The target is a bacterial YdhG-like domain-containing protein.

Target sequence: MNLQEQIKEYITSQPEPKRSDMQELHRLIQEVMPACKLWFLDGKNSENKTVSNPNIGYGLHTIKYADGKTREFYQVGISANKTGISVYILGLNDKTYLAKAYGNKIGKASVTGYCIKFKTLKDINRDVLESAIRYGLEHKH

Starting nanobody, numbered sequentially along its chain: QLQLVESGGGLVQAGGSMRLSCAASRNIDFLSMGWHRQAPGKQRELVAKILLDDPDYADSVKGRFTISRDNTKNTVYLQMNSLKVEDTAVYYCAAIDFISGQEYWGQGTQVTVSS

Here is the predicted structure of the unmutated complex.
């Protein structure tokens, strides 16, 4: 199954309203990050058992470890979970920035570290979410 | 190879609090870290997990337990408040590499809640 088919299957497997919200987020992020690398992390272990929530990823972020080794990962990610949807914005130097800058503007969401988490997309301000994503892209480290 | 070492378990009275620690031998920034528990005669169950500072909890512990991490110390914590006898179990730290799906497990620490 190719990457686009995996993403489509993941989104369509979600119950409403999460399915429609994930579809809209997928569209929105691709408008912000045109022609970016796409990722799908299926959350499966070596026995093909799901052990973590799947993630859709966007863009490329290089993780640098203290020993000099590097690893590629996504810049922005989204994941459906039991209680809602998580949006991950990676590469920020200051883990408190998202909460300080966007936490009181974003609507009904929790903002912790690199994550904006909400139950439904209709309860958050989409322009603020887009601004948070663009900030992460412009200030990645 | 990632090593996980739990600490902080022991005996506590019902209604009390306890904090578990899990020290990792390598960087945990991009691992899903979690706590599972296994009571005698029961299957092991997820208690809490955290990925990129995004915590999730089992319904049975929500509001009483808090998972957190300190990436500068490669350490994950489970703060357990308002403990109940049914929280008695061996608690295991787990890490999941999100890209590879590789799992890593600690040896566990006993938590015993007495009435």
């Amino acid at each position: 199954m190719n990457l686009q088919e995996q993403i489509k299957e993941y989104i369509t497997s979600q119950p409403e309203p999460k399915r429609s919200d994930m579809q809209e987020l997928h569209r929105l992020i691709q408008e912000v990050m045109p022609a970016c690398k796409l990722w799908f992390l299926d959350g499966k272990n070596s026995e093909n058992k799901t052990v973590s929530n799947p993630n859709i990823g966007y863009g490329l972020h290089t993780i640098k470890y203290a020993d000099g080794k590097t690893r590629e990962f996504y810049q922005v990610g989204i994941s459906a979970n039991k209680t809602g949807i998580s949006v991950y914005i990676l590469g920020l130097n200051d883990k408190t920035y998202l909460a300080k800058a966007y936490g009181n503007k974003i609507g009904k969401a929790s903002v912790t570290g690199y994550c904006i988490k909400f139950k439904t997309l209709k309860d958050i301000n989409r322009d603020v979410l887009e601004s948070a994503i663009r900030y992460g892209l412009e200030h990645k480290h | 190879q990632l090593q996980l070492v739990e600490s902080g378990g022991g005996l506590v009275q019902a209604g009390g609090s306890m904090r578990l620690s899990c020290a990792a031998s390598r960087n945990i920034d991009f691992l899903s870290m979690g706590w599972h528990r296994q009571a005698p005669g029961k299957q092991r169950e997820l208690v809490a997990k955290i990925l990129l500072d995004d915590p999730d909890y089992a319904d049975s512990v929500k509001g009483r337990f808090t998972i957190s991490r300190d990436n500068t110390k490669n350490t994950v914590y489970l703060q357990m408040n308002s403990l109940k006898v049914e929280d008695t179990a061996v608690y295991y730290c787990a890490a999941i590499d999100f890209i590879s799906g590789q799992e890593y497990w600690g040896q566990g620490t006993q938590v015993t809640v007495s009435s």

All structures and effects described here are computed predictions of the binding interface, not measurements.

## Trial 1: D54E

In the starting template, the binder's CDR2 residue D54 hydrogen-bonds to target S86 and Y88, rests against Y88 and C115, and forms a salt bridge with K117. The predicted effect of swapping it for glutamate is negative, and the template stays. The variant cannot be placed reliably on the target. Since the charge is unchanged, the extra methylene probably puts the carboxylate out of register with its partners.

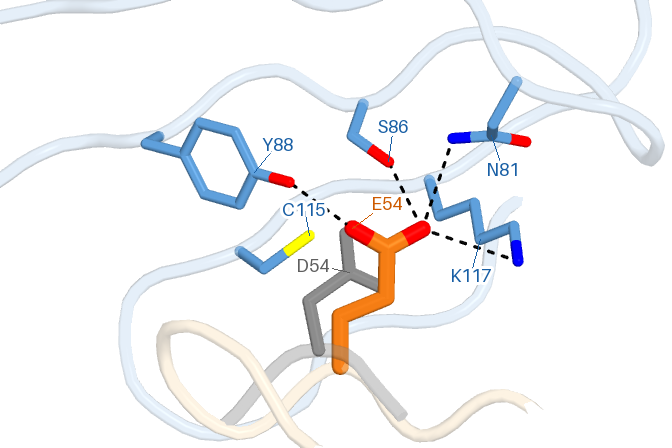
D54E, with the old side chain in gray, the new one in orange, and target residues including S86, Y88 and K117 in blue. Each close-up shows one of several predicted models, with close polar atoms joined by dashes; the text counts only contacts that most of the models share.

## Trial 2: D53S

Serine replaces the neighbouring binder residue D53, which pairs with target K95 and hydrogen-bonds through its backbone to T112. This swap is predicted to be very harmful and is dropped. No dependable binding pose emerges, but serine may be too short and weakly polar to stand in for the carboxylate.

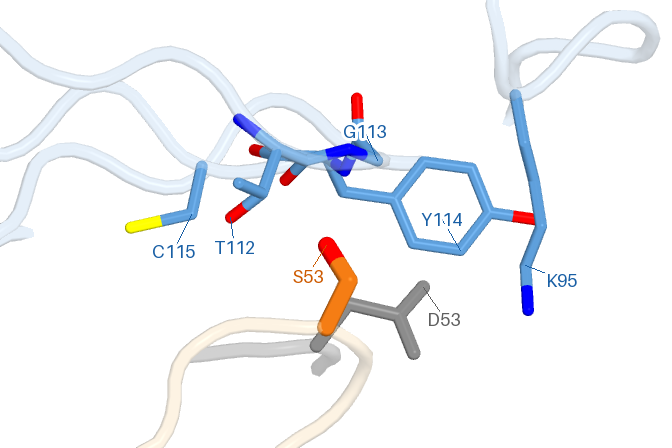
D53S laid onto the template's pose, near target K95, T112 and Y114.

## Trial 3: F30I

CDR1 residue F30, whose ring lies against target I63, F73 and L90, becomes isoleucine. The predicted effect is positive, and the variant becomes the template. I30 keeps I63 and F73 and trades L90 for R71. Target R71 also loses contact with binder I99 and now lies near the like-charged binder R26. A compact, branched side chain may fit this hydrophobic patch better than a ring.

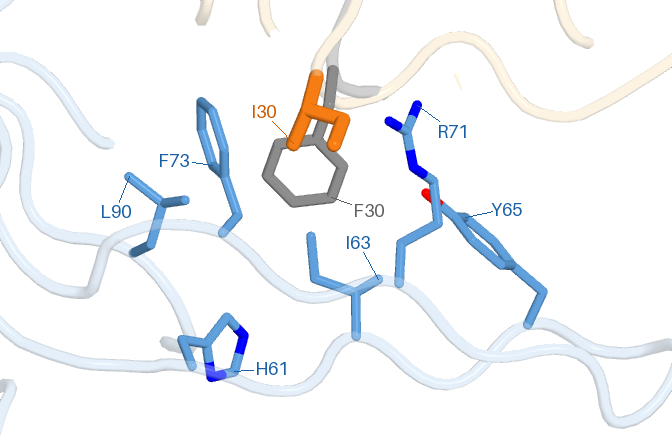
F30I among target I63, R71, F73 and L90.

## Trial 4: I99L

In CDR3, I99 touches target L41 and F73. A swap to leucine is predicted to be harmless but offers no gain, so I99 stays. L99 retains F73 and meets W39 and R71 instead of L41, suggesting that either isomer can cover this surface.

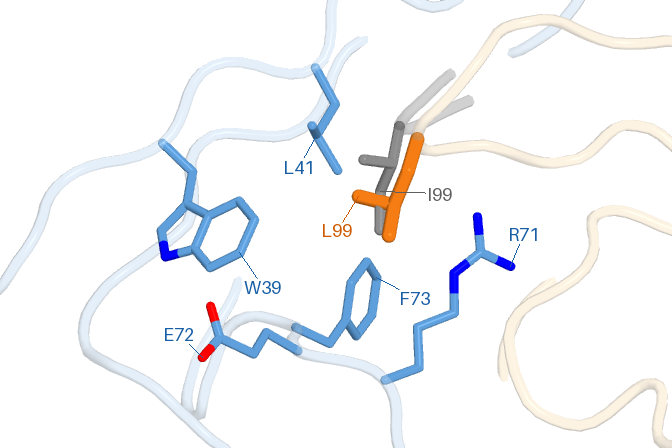
I99L beside target W39, L41, R71 and F73.

## Trial 5: L31N

Asparagine replaces CDR1 residue L31, which only grazes target R71. By the model, this variant is far less likely to bind, and it is set aside. N31 has no consistent target partner, while binder D53 gains a hydrogen bond to target T112. These contacts do not explain the loss; leucine may instead support the binder's own loop structure.

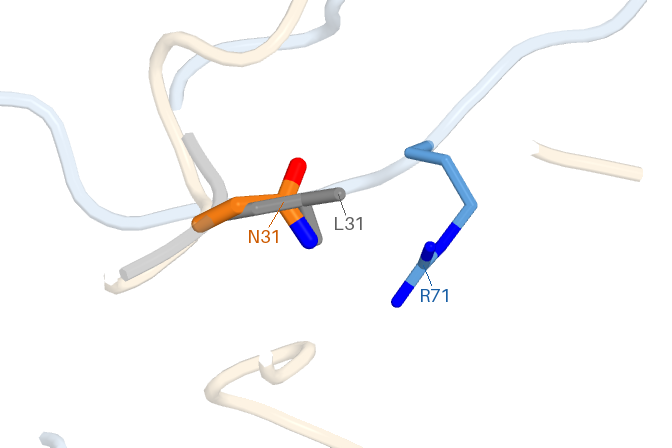
L31N near target R71.

## Trial 6: F98M

CDR3 residue F98, which contacts target L41 in the template, is swapped for methionine. The predicted effect is strongly positive, and M98 is carried forward. It touches both L41 and S52. Elsewhere, binder L51 settles against target Y88, and binder R26 is no longer close to target R71. The flexible, unbranched side chain plausibly lets the surfaces seat together better than a rigid ring allows.

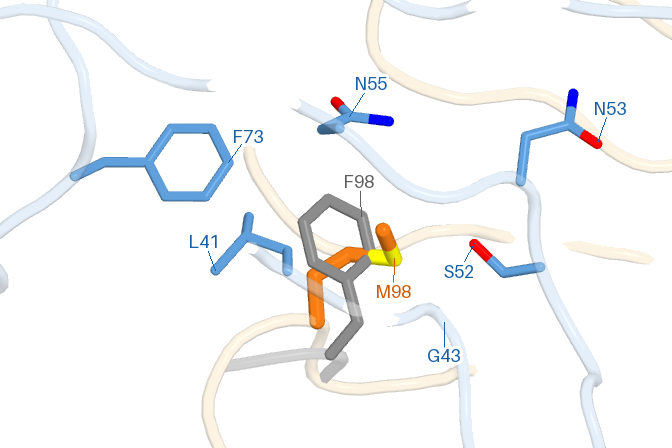
F98M with target L41, S52, N55 and F73.

## Trial 7: L51V

Valine shortens CDR2 residue L51, which leans on target Y88. The swap is predicted to be harmful, so leucine remains. V51 scarcely reaches Y88, binder K49 loses its hydrogen bond to target N53, and binder M98 leaves target S52, although binder D54 gains packing against target K117. Leucine's reach seems to matter for both the tyrosine contact and the surrounding fit.

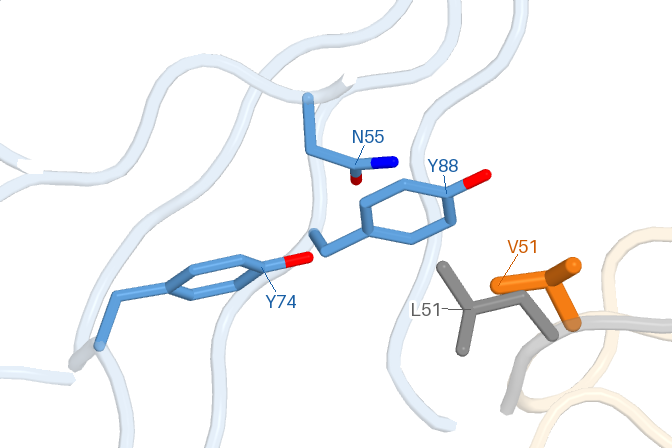
L51V facing target N55, Y74 and Y88.

## Trial 8: G101Q

CDR3 residue G101, which only skims target K44, N45 and S46, becomes glutamine. The predicted effect is neutral, and the template keeps glycine. Q101 lies along target G43, K44 and N45 and hydrogen-bonds to S52, but the salt bridge from binder D59 to target K82 disappears. The gains and the loss may cancel, or contacts here may count for little.

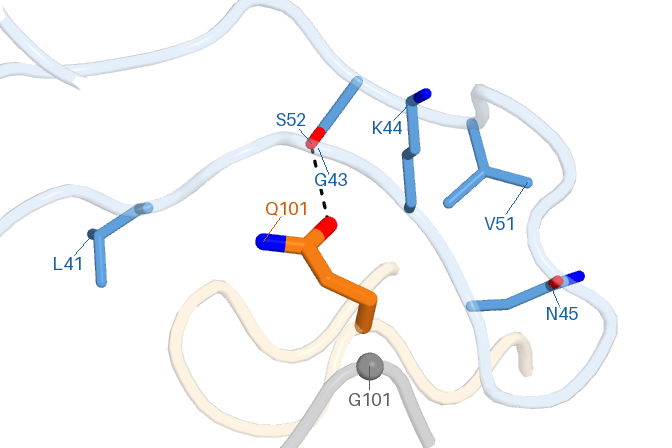
Q101 in the G101Q variant, alongside target G43, K44, N45 and S52.

## Trial 9: N27K

Lysine replaces CDR1 residue N27, which sits against target Y65. By the model, the variant is about as likely to bind as the template, and it is not adopted. K27 keeps Y65 and adds a hydrogen bond to the backbone of target K64. That gain may be offset as binder I30 parts from target R71 and binder P55 loses its backbone hydrogen bond to target K117.

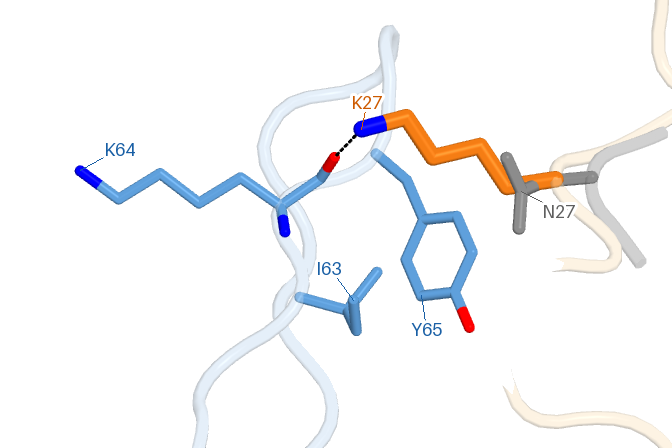
N27K next to target I63, K64 and Y65.

## Trial 10: I30F

Binder I30, in contact with target I63, R71 and F73, returns to phenylalanine, now with M98 present. The predicted effect is negative, and isoleucine stays. The ring again touches I63, F73 and L90. The preference for isoleucine thus holds with either residue at binder position 98, consistent with a better local fit.

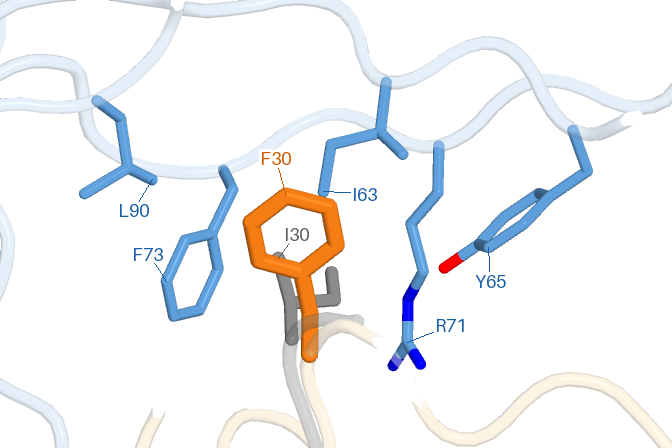
I30F among target I63, R71, F73 and L90.

## Trial 11: D53W

In the current template, binder D53 hydrogen-bonds to target T112 and the backbone of G113 and Y114, and rests on Y114. Swapping it for tryptophan is predicted to be harmful, leaving the template unchanged. W53 spreads over target K95, T112, G113 and Y114, with a backbone hydrogen bond to T112. This broad packing probably repays only part of the lost bonding to the loop's backbone.

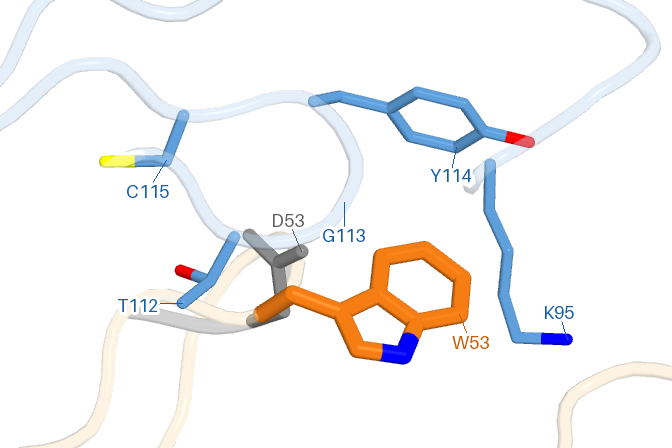
D53W against target K95, T112, G113 and Y114.

## Trial 12: D54W

Tryptophan replaces binder D54, which still engages target S86, Y88, C115 and K117. The model makes this variant much less likely to bind, and it is discarded. Its position on the target is uncertain. A bulky, neutral indole cannot form the salt bridge and probably crowds a site where even glutamate fares poorly.

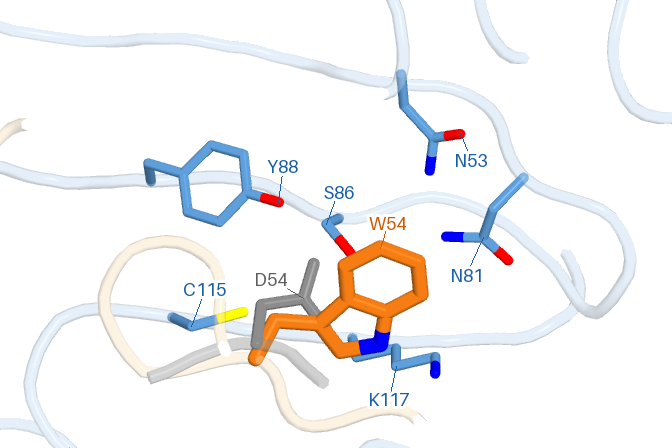
D54W with target S86, Y88, C115 and K117.

## Trial 13: I96L

CDR3 residue I96, which touches target V51 and S52, becomes leucine. The swap is predicted to be helpful and joins the template. L96 keeps V51 and reaches G43 and N45. Binder S32 now hydrogen-bonds to target S52, and the backbones of binder G101 and target S46 bond to each other. Moving the branch point outward likely suits the contour of these target loops.

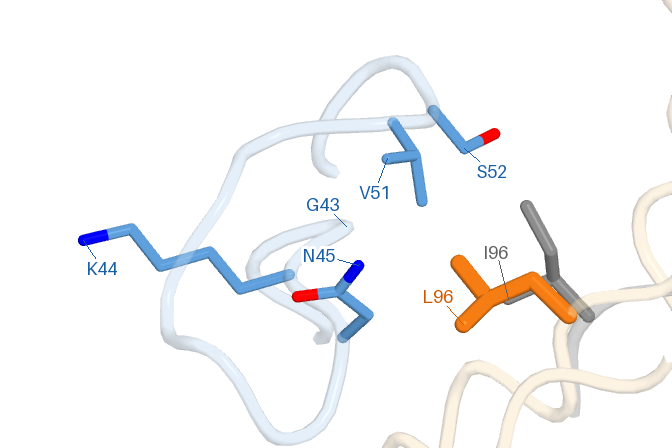
I96L beside target G43, N45, V51 and S52.

## Trial 14: G101P

Proline replaces binder G101, which has the backbone hydrogen bond to target S46. The swap is predicted to be harmless, though with no benefit, and is not kept. P101, lacking an amide hydrogen, loses that bond and only brushes target K44. The S46 bond therefore appears to contribute little.

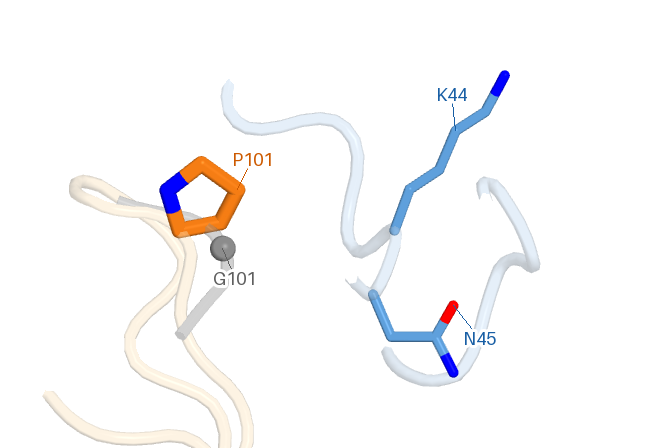
G101P near target K44 and N45.

## Trial 15: D53P

Binder D53, hydrogen-bonded to target T112, G113 and Y114, is swapped for proline. The predicted effect is strongly negative, and aspartate stays. P53 touches target Y88, Y114 and C115 but makes none of those bonds. Binder L51 shifts from target Y88 to N53, and binder D29 loses its hold on target Y65. Proline probably distorts CDR2 as well as removing its polar anchor.

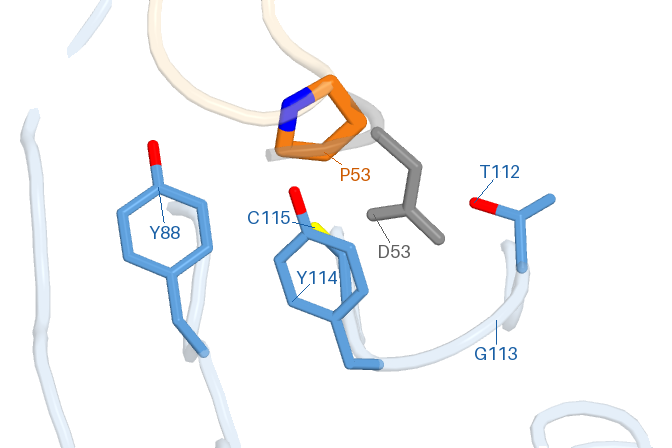
D53P with target Y88, T112, Y114 and C115.

## Trial 16: G101S

Serine takes the place of binder G101, whose backbone bonds to target S46. The predicted effect is negligible, so the template is retained. S101 preserves that bond, adds another to the backbone of target K44 and touches N45. As with glutamine, extra contacts at this position seem to add little.

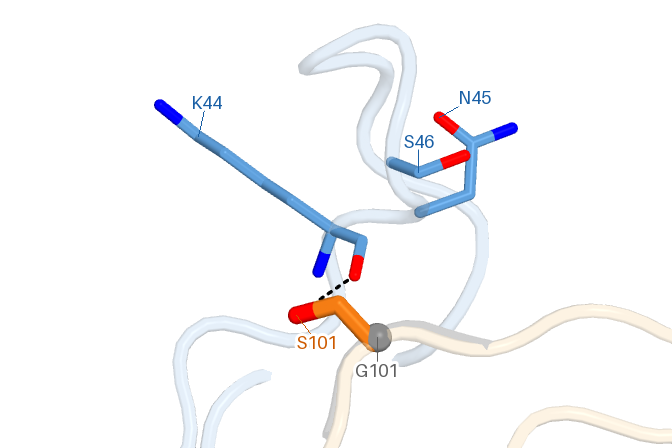
G101S alongside target K44, N45 and S46.

## What the predictions favor

The best design of the series carries F30I, I96L and F98M and, by the model, is far more likely to bind than the starting nanobody. Its interface is predicted with confidence.

Final sequence: QLQLVESGGGLVQAGGSMRLSCAASRNIDILSMGWHRQAPGKQRELVAKILLDDPDYADSVKGRFTISRDNTKNTVYLQMNSLKVEDTAVYYCAALDMISGQEYWGQGTQVTVSS

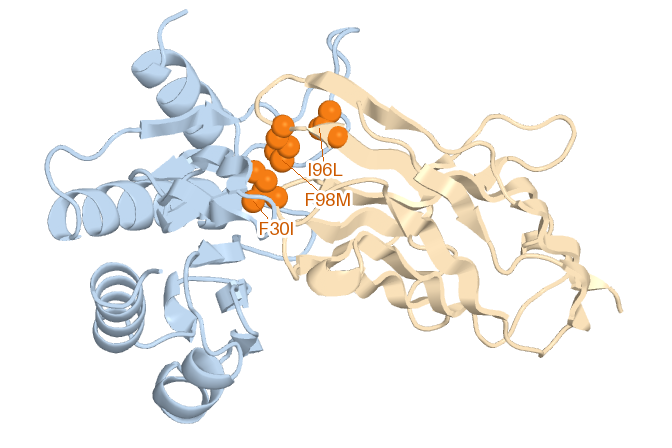
The whole final complex, with the target in pale blue, the binder in pale orange, and the side chains changed by F30I, I96L and F98M as orange spheres.

The predictions favor a pair of aspartates in CDR2. Binder D53 bonds to the target segment from T112 to Y114, while D54 engages target S86, Y88 and K117. Every replacement tried at either position is predicted to be harmful, even glutamate at 54.

Around this polar anchor, the favored side chains are hydrophobic and non-aromatic, and their shape matters. They are isoleucine at binder position 30 against target I63 and F73, leucine at 51 against Y88, leucine at 96 against G43, N45 and V51, and methionine at 98 against L41 and S52. Binder position 99 accepts isoleucine or leucine, and positions 27 and 101 tolerate the swaps tried without benefiting from added contacts.

The predictions argue against phenylalanine at binder positions 30 and 98, shortening L51 to valine, and replacing either aspartate. They also disfavor asparagine in place of L31, even though that residue hardly meets the target.